# A minibinder against a helical face of NreC

The binder covered a largely helical surface of the oxygen regulatory protein NreC from Bacteroidota, where methionine, leucine and alanine lay beside a serine and two aspartates. It was a 93-residue minibinder that met this surface with its third and fourth helices. All structures and binding effects here were predicted by computation, and none was measured.

Target sequence: MIAHQPVYTDICTTMIRTIIFDDNADRRDSLGMLIQATAGLELCGSFADANTALKDVEASKPDVVLMDIGMPGTSGIDAARIIRSTFPDVHIIMQTVFDDQERIFEAIKAGASGYILKSTPPQRILEAIHDANEGGSPFTPSIAARVINFFREQVPADNPDYGLSDREKEVLTFLVEGMSYKMIATSMNISYNTVNSHIKKIYDKLHVHSVGEAVSKAIQQKIVG

Starting binder: MTEEELKKLAKRVNKLIIELNPEAKEKVEEFAKRLEKGENYKEVMTEYAQTGALAYWSYQMGKPYGEPDPELKEKAKKELLEFLKEWRKLKRQ

In silico complex, binder last:
């Protein structure tokens, strides 16, 4: 009997399974083609609305979801909230024509991993998928600026500690900077699994459920600096 | 689909990419030369796939040539999806 090989024999499991929710057929089709043409990505579903988003995610088993905010019926923000409550390992990138602070904040609270404009060039959308899968927070630069400014204006710093270790604070600092888990691992000279372990502890200690929530809380309360 | 059959499909896609984006002509002709020489077959076919997907993205957005022709748009969608389907089957081998 041949013993099962370790991790590298599962290379086909390293494909990033991606699904799309977008009510514009032309955008949905062209985005789907881009994903299908990209090494390391797999298009596992393409949907015109989010009215059955839980069922669609369960069937497709995605790693990353591209979610249009402005769909008829169930909004993209509501769909993201519902998906994240049931599938906490699924990363959601919101897409929008709007950079309205209230919608951005609601998307972060719903658990979105990223928030990009629909005008984003196609190569940057593909990079965002990789970044989100690696634990990063892909924001279009103009949106990132609004998020940072919004939280700076909301609350004077209290500098709560939450019991984060020095390593956990370092990981959180890199998450605030938008680095992926792989980038963090490289920067800290530790394994990907160790970064993931730190992130789980950060989530537990901050009482958050997503990278977007962790970053938002870290900025708002100036946990890191 | 065999390598020979996929090469024939790539020639159809080459012509289509030029229809969608005439500025891509030199790029896809370079791909064709590399394919004829037998260089990095899987890499060349991946570049065809990416170039085609980007050409379709730009075309359906109305860039740079104004409103897309509905007939060409649908033809391009059908042909590119067929190519991508066959390319992804080959890539898994």
């Amino acid at each position: 009997m041949i013993a099962h090989q370790p991790v590298y024999t599962d290379i086909c499991t390293t494909m990033i399974r991606t699904i799309i929710f977008d009510d514009n057929a032309d955008r949905r089709d062209s985005l789907g083609m881009l994903i299908q043409a990209t090494a390391g990505l797999e298009l596992c579903g393409s949907f015109a609305d989010a009215n059955t988003a839980l069922k669609d995610v369960e069937a497709s088993k995605p790693d990353v979801v591209l979610m249009d905010i402005g769909m008829p019926g169930t909004s993209g923000i509501d769909a993201a909230r519902i998906i994240r409550s049931t599938f906490p390992d699924v990363h959601i990138i919101m897409q929008t024509v709007f950079d309205d602070q209230e919608r951005i904040f609601e998307a972060i609270k719903a658990g979105a991993s990223g928030y990009i404009l629909k005008s984003t060039p196609p190569q940057r959308i593909l990079e965002a998928i990789h970044d989100a899968n690696e634990g990063g927070s892909p924001f279009t630069p103009s949106i990132a600026a609004r998020v940072i400014n919004f939280f700076r204006e909301q609350v004077p710093a209290d500098n709560p500690d939450y019991g984060l270790s020095d390593r956990e604070k370092e990981v959180l600092t890199f998450l605030v900077e938008g680095m992926s888990y792989k980038m963090i691992a490289t920067s800290m000279n530790i394994s990907y699994n160790t970064v993931n372990s730190h992130i789980k502890k950060i989530y537990d200690k901050l009482h958050v459920h997503s990278v977007g929530e962790a970053v938002s809380k870290a900025i708002q309360q100036k946990i890191v600096g | 689909m065999t390598e020979e059959e996929l090469k024939k499909l790539a020639k159809r896609v080459n012509k289509l990419i030029i229809e969608l984006n005439p500025e891509a002509k030199e790029k896809v002709e370079e791909f064709a030369k590399r394919l004829e020489k037998g260089e990095n077959y899987k890499e060349v076919m991946t570049e065809y796939a990416q170039t085609g997907a980007l050409a379709y993205w730009s075309y359906q957005m109305g860039k740079p040539y104004g409103e897309p022709d509905p007939e060409l748009k649908e033809k391009a969608k059908k042909e590119l999806l067929e190519f991508l389907k066959e390319w992804r089957k080959l890539k898994r081998q």

Each round mutated the incumbent, the best design so far. Residues belong to the binder unless marked as the target's.

## Round 1: L to S at position 84

The serine variant was predicted to bind far worse. In helix 4, L84 had rested against target M33 and A37, whereas S84 hydrogen-bonded to target Q36. New polar contacts apparently could not replace that nonpolar cover.

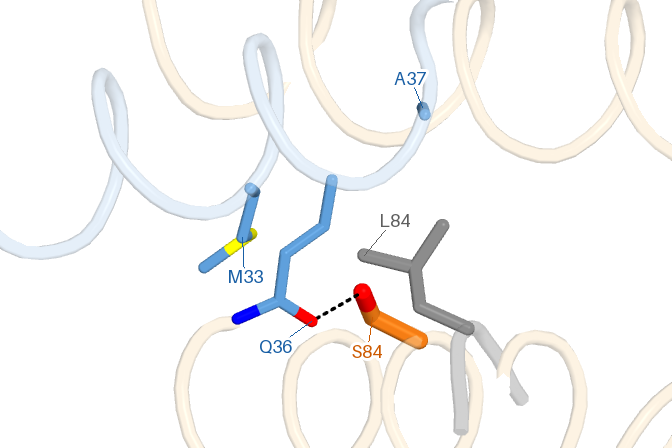
L to S at position 84, with the old side chain gray, the new one orange and target M33, Q36 and A37 blue. Dashes in these pictures mark polar contacts in a single prediction; the text counts only contacts that most of the models share.

## Round 2: K to Y at position 73

Tyrosine's predicted effect on binding: a large impairment. K73, in helix 4, had formed a salt bridge with target D26. Tyrosine removed the charge, but the variant could not be placed reliably, leaving the cause uncertain.

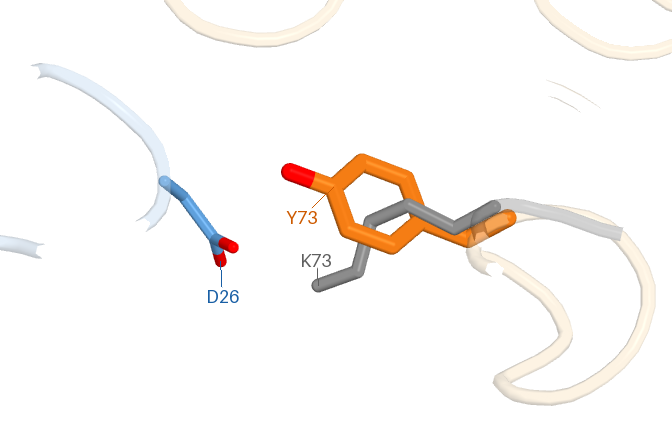
K to Y at position 73, with target D26.

## Round 3: Y to H at position 56

All told, the histidine variant was expected to bind more weakly. Y56, in helix 3, had lain against target S30 and M33. Histidine kept both contacts and hydrogen-bonded to that serine, so the larger ring may have mattered more than an added bond.

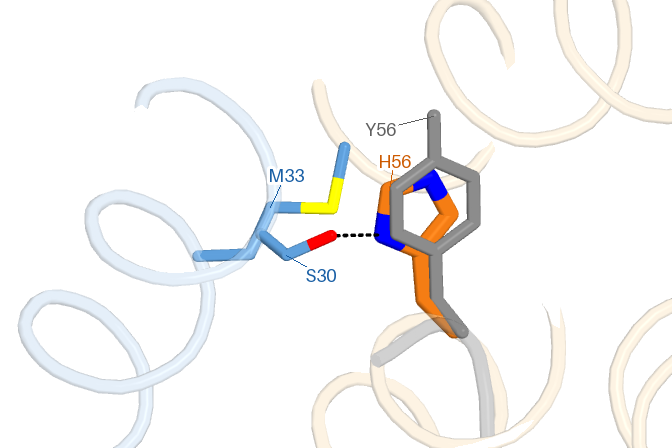
Y to H at position 56, with target S30 and M33.

## Round 4: L to Q at position 80

With glutamine, modelled binding was worse. Both side chains reached target M33 from helix 4, but a polar amide presumably suited methionine less well. Q60 also lost its hold on target S30.

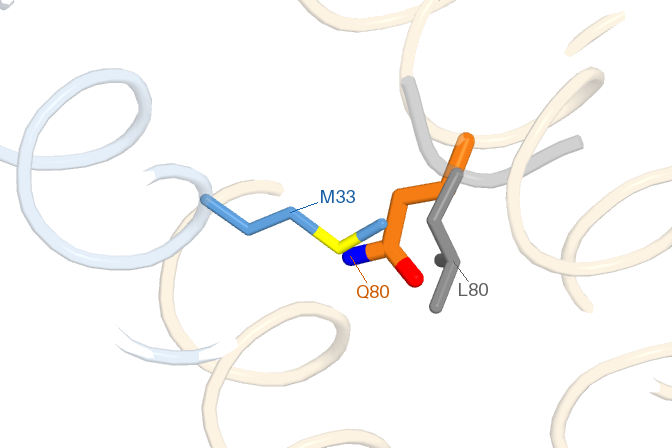
L to Q at position 80, with target M33.

## Round 5: L to M at position 54, K to R at position 73, R to E at position 92

The computed verdict on these mutations: probable impairment. M54, in helix 3, still touched target L34 and P122, and R73 kept the bridge to target D26. Charge reversal at position 92, late in helix 4, removed a bridge to target E42, though no mutation could be blamed individually.

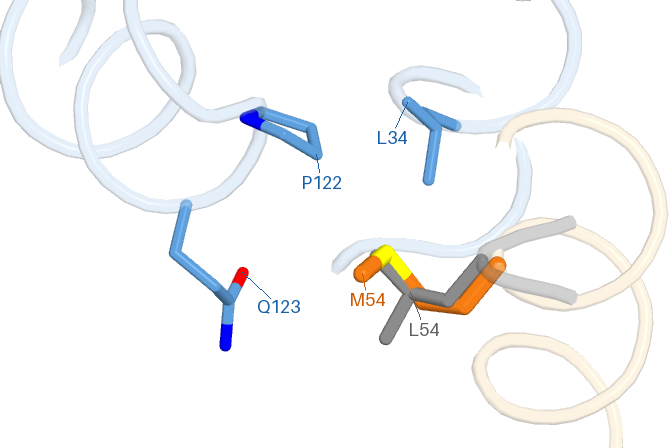
L to M at position 54, with target L34, P122 and Q123.

## Round 6: K to L at position 91

Overall, the leucine variant was predicted to bind more strongly, and it became the incumbent. K91, in helix 4, had only grazed target T38, and leucine made no lasting contact. Elsewhere, Q50 gained a hydrogen bond to target T38 and M61 reached target R27 while other contacts lapsed, so the benefit may have been indirect.

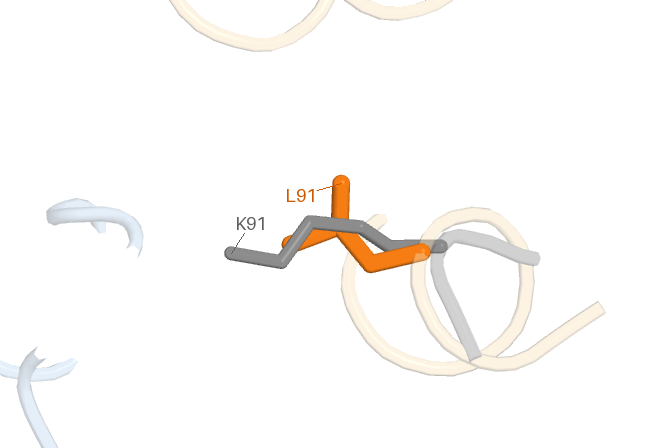
K to L at position 91, with the old binder laid onto the new pose and no target residue near enough to draw.

## Round 7: W to N at position 57

The asparagine variant bound far worse in the prediction. From helix 3, W57 had spanned target S30, L31, P122 and I125. Asparagine retained only the serine, adding a hydrogen bond, and the binder shifted. The broad indole ring probably anchored the pose.

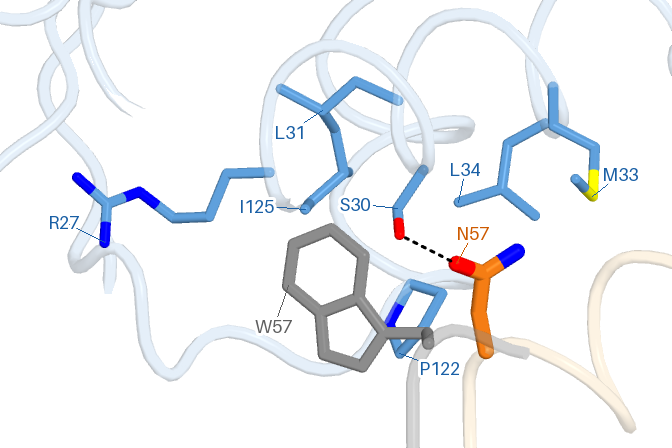
W to N at position 57, with target residues including S30, L31, P122 and I125.

## Round 8: E to K at position 19, N to D at position 40, Y to F at position 41

The expected effect of this trio: probably none, so the incumbent stayed. The positions lay in helix 1, a loop and helix 3, respectively, and none engaged the target consistently before or after.

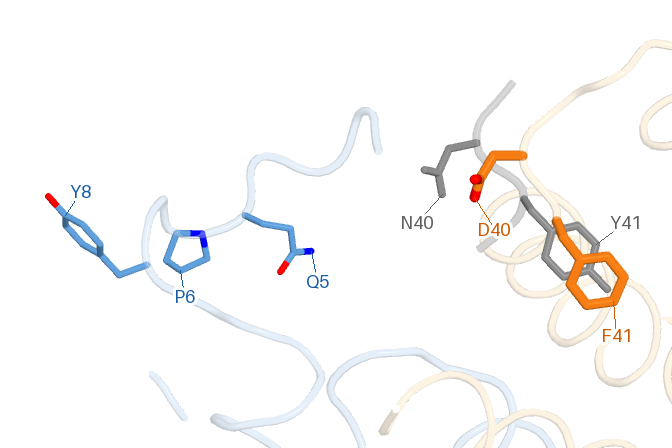
Y to F at position 41 and N to D at position 40, with target Q5, P6 and Y8.

## Round 9: W to Q at position 87

On balance, the glutamine variant was computed to bind more weakly. In the incumbent, W87 of helix 4 leaned on target A37. Glutamine lost this contact, suggesting that a large nonpolar surface was useful here.

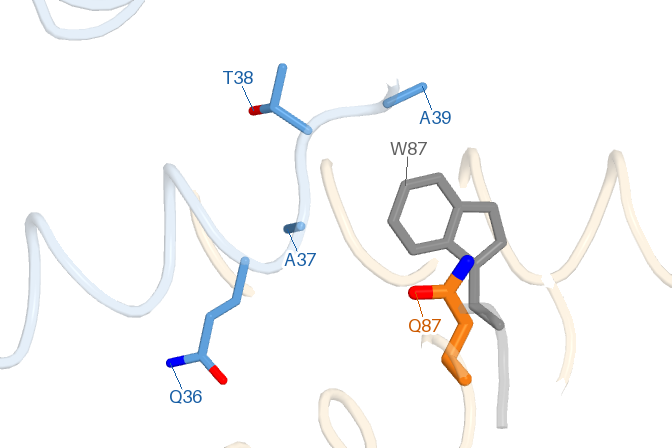
W to Q at position 87, with target Q36, A37, T38 and A39.

## Round 10: R to Y at position 88

Here predicted binding was far worse. R88, in helix 4, had hydrogen-bonded to the backbone of target Q36, while tyrosine merely brushed target E42. A rigid ring probably could not reach the backbone as arginine's flexible chain and multiple donors had.

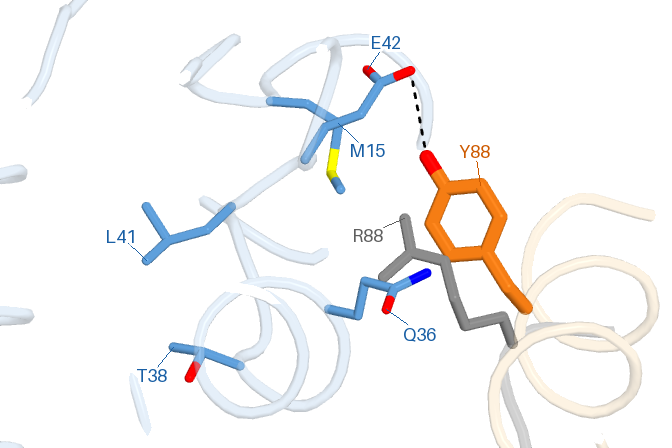
R to Y at position 88, with target M15, Q36, T38, L41 and E42.

## Round 11: F to L at position 31

Leucine's modelled effect on binding: probable improvement, and it was carried forward with L91. Neither side chain at this helix 2 position held the target. W87 gained contact with target A39 and Q50 lost its bond to target T38, but the contacts did not clearly explain the result.

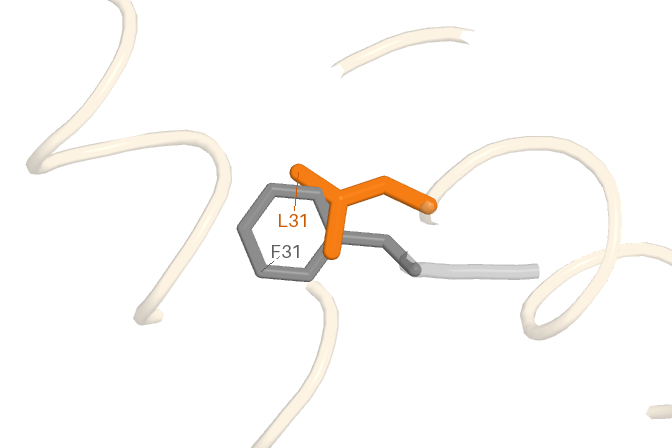
F to L at binder position 31, with no target residue near enough to draw.

## Round 12: Y to Q at position 56

All told, this variant was predicted to bind more weakly. Y56 had covered target D29, S30 and M33; glutamine lost the aspartate and hydrogen-bonded to the serine. As with histidine, that bond seemed a poor exchange for tyrosine's broad ring.

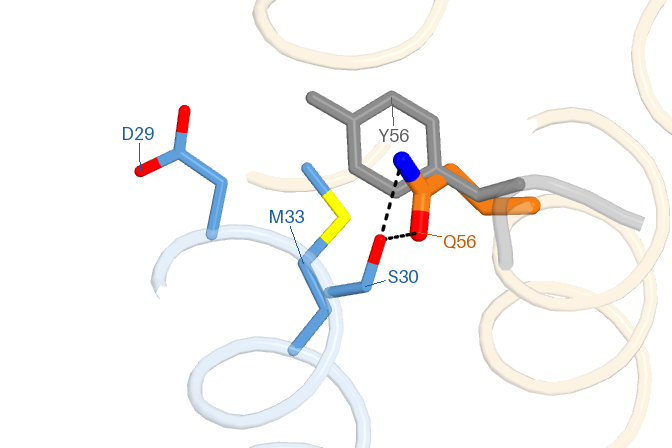
Y to Q at position 56, with target D29, S30 and M33.

## Round 13: A to G at position 53, Q to V at position 60, K to R at position 77

This combination was expected to bind better, and all three mutations entered the incumbent. In helix 3, G53 only skimmed target M33 and L34, where alanine had nestled, and V60 touched target D26 without glutamine's hydrogen bond. In helix 4, R77 preserved the salt bridge to target D29 and added contact with target M33. Y56 also gained a hydrogen bond to target D29. The credit could not be divided among the mutations.

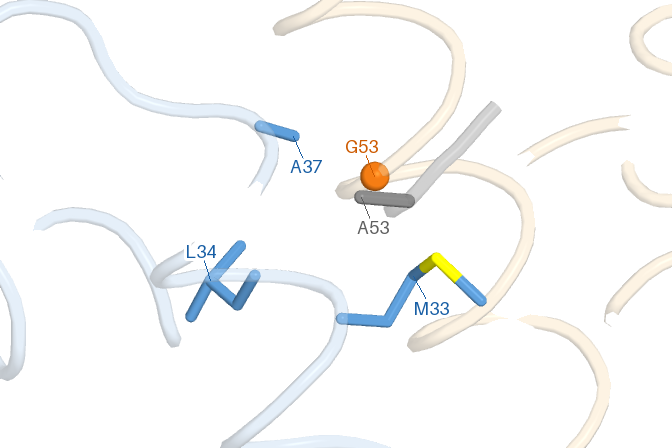
A to G at position 53, with target M33, L34 and A37.

## Round 14: E to K at position 67

The forecast for this charge reversal: probably no change in binding, and it was not kept. Neither side chain at this loop position had a steady partner on the target, which may explain the indifference.

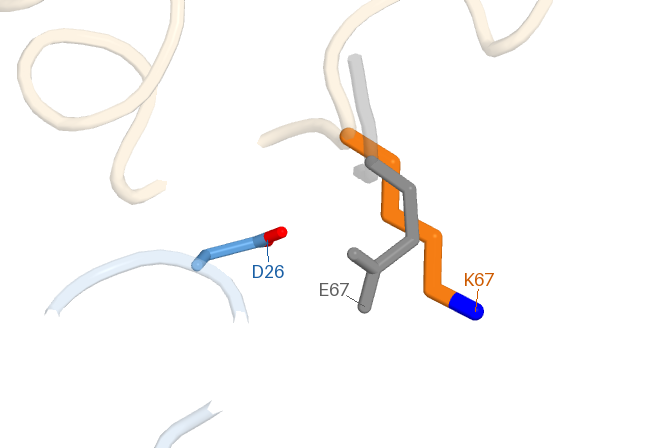
E to K at position 67, with target D26.

## Round 15: K to Y at position 73

Overall, the tyrosine variant was computed to bind about as well as the incumbent, which stayed. The salt bridge to target D26 gave way to hydrogen bonds with target D26 and D29. The same mutation had been very costly in round 2, so the intervening changes may have reduced dependence on this charge.

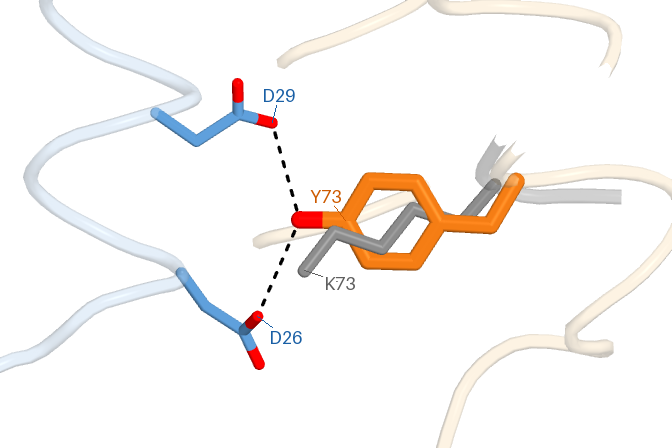
K to Y at position 73, with target D26 and D29.

## Round 16: R to K at position 92

The lysine variant was predicted to bind about the same and was set aside. R92 no longer held its original bridge to target E42, and lysine kept the charge without finding a partner either.

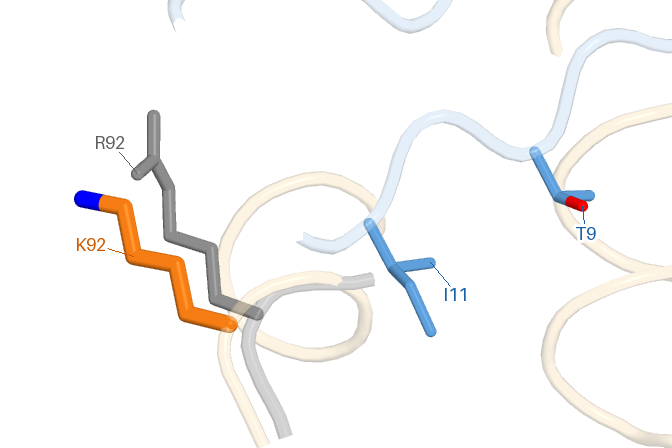
R to K at position 92, with target T9 and I11.

## Round 17: G to Y at position 53, E to D at position 67, R to E at position 88

The predicted result for binding: a large impairment. No reliable pose emerged, so explanations remained tentative. Tyrosine may have crowded target M33, L34 and A37 beside G53, and glutamate could not donate R88's hydrogen bonds to the target backbone. E67 had lacked stable contacts, but no mutation was tested alone.

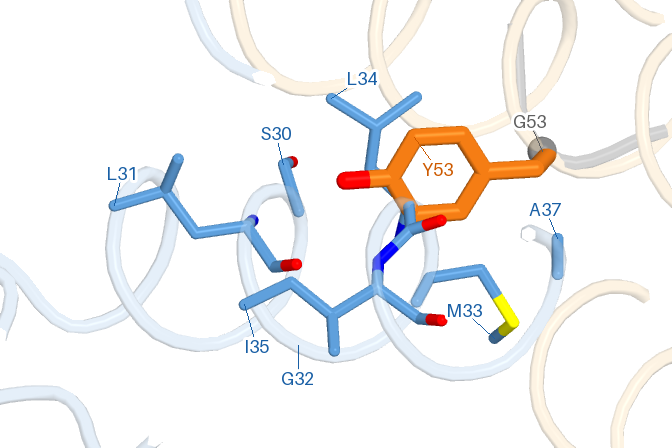
G to Y at position 53, with the variant laid onto the earlier design's pose near target M33, L34 and A37.

## The final design

The best design came from round 13 and was predicted to bind far better than the start. It carried F to L at position 31, A to G at position 53, Q to V at position 60, K to R at position 77 and K to L at position 91.

Final binder: MTEEELKKLAKRVNKLIIELNPEAKEKVEELAKRLEKGENYKEVMTEYAQTGGLAYWSYVMGKPYGEPDPELKEKARKELLEFLKEWRKLLRQ

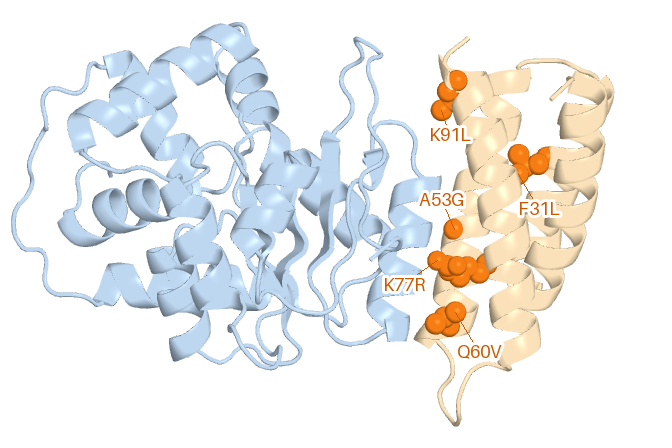
The final complex, with the target pale blue, the binder pale orange and side chains that differ from the start as orange spheres.

## What NreC wants from a binder

The predictions favored broad nonpolar cover: tryptophan at position 57 across target L31, L34, P122 and I125, tyrosine at 56 and leucine at 80 over target M33, and leucine at 84 and tryptophan at 87 around target A37.

At the edges, they favored arginine at 88, bonded to the backbone of target I35, Q36, T38 and L41. K73 and R77 paired with target D26 and D29, respectively, although the final design tolerated tyrosine at 73. Leucines at 31 and 91 helped without steady target contact, and G53, V60 and R77 were supported only as a set.

The predictions argued against replacing R88 and, less certainly, against bulk at position 53. Most consistently, they disfavored trading the large packing residues for polar ones, even when a new hydrogen bond formed.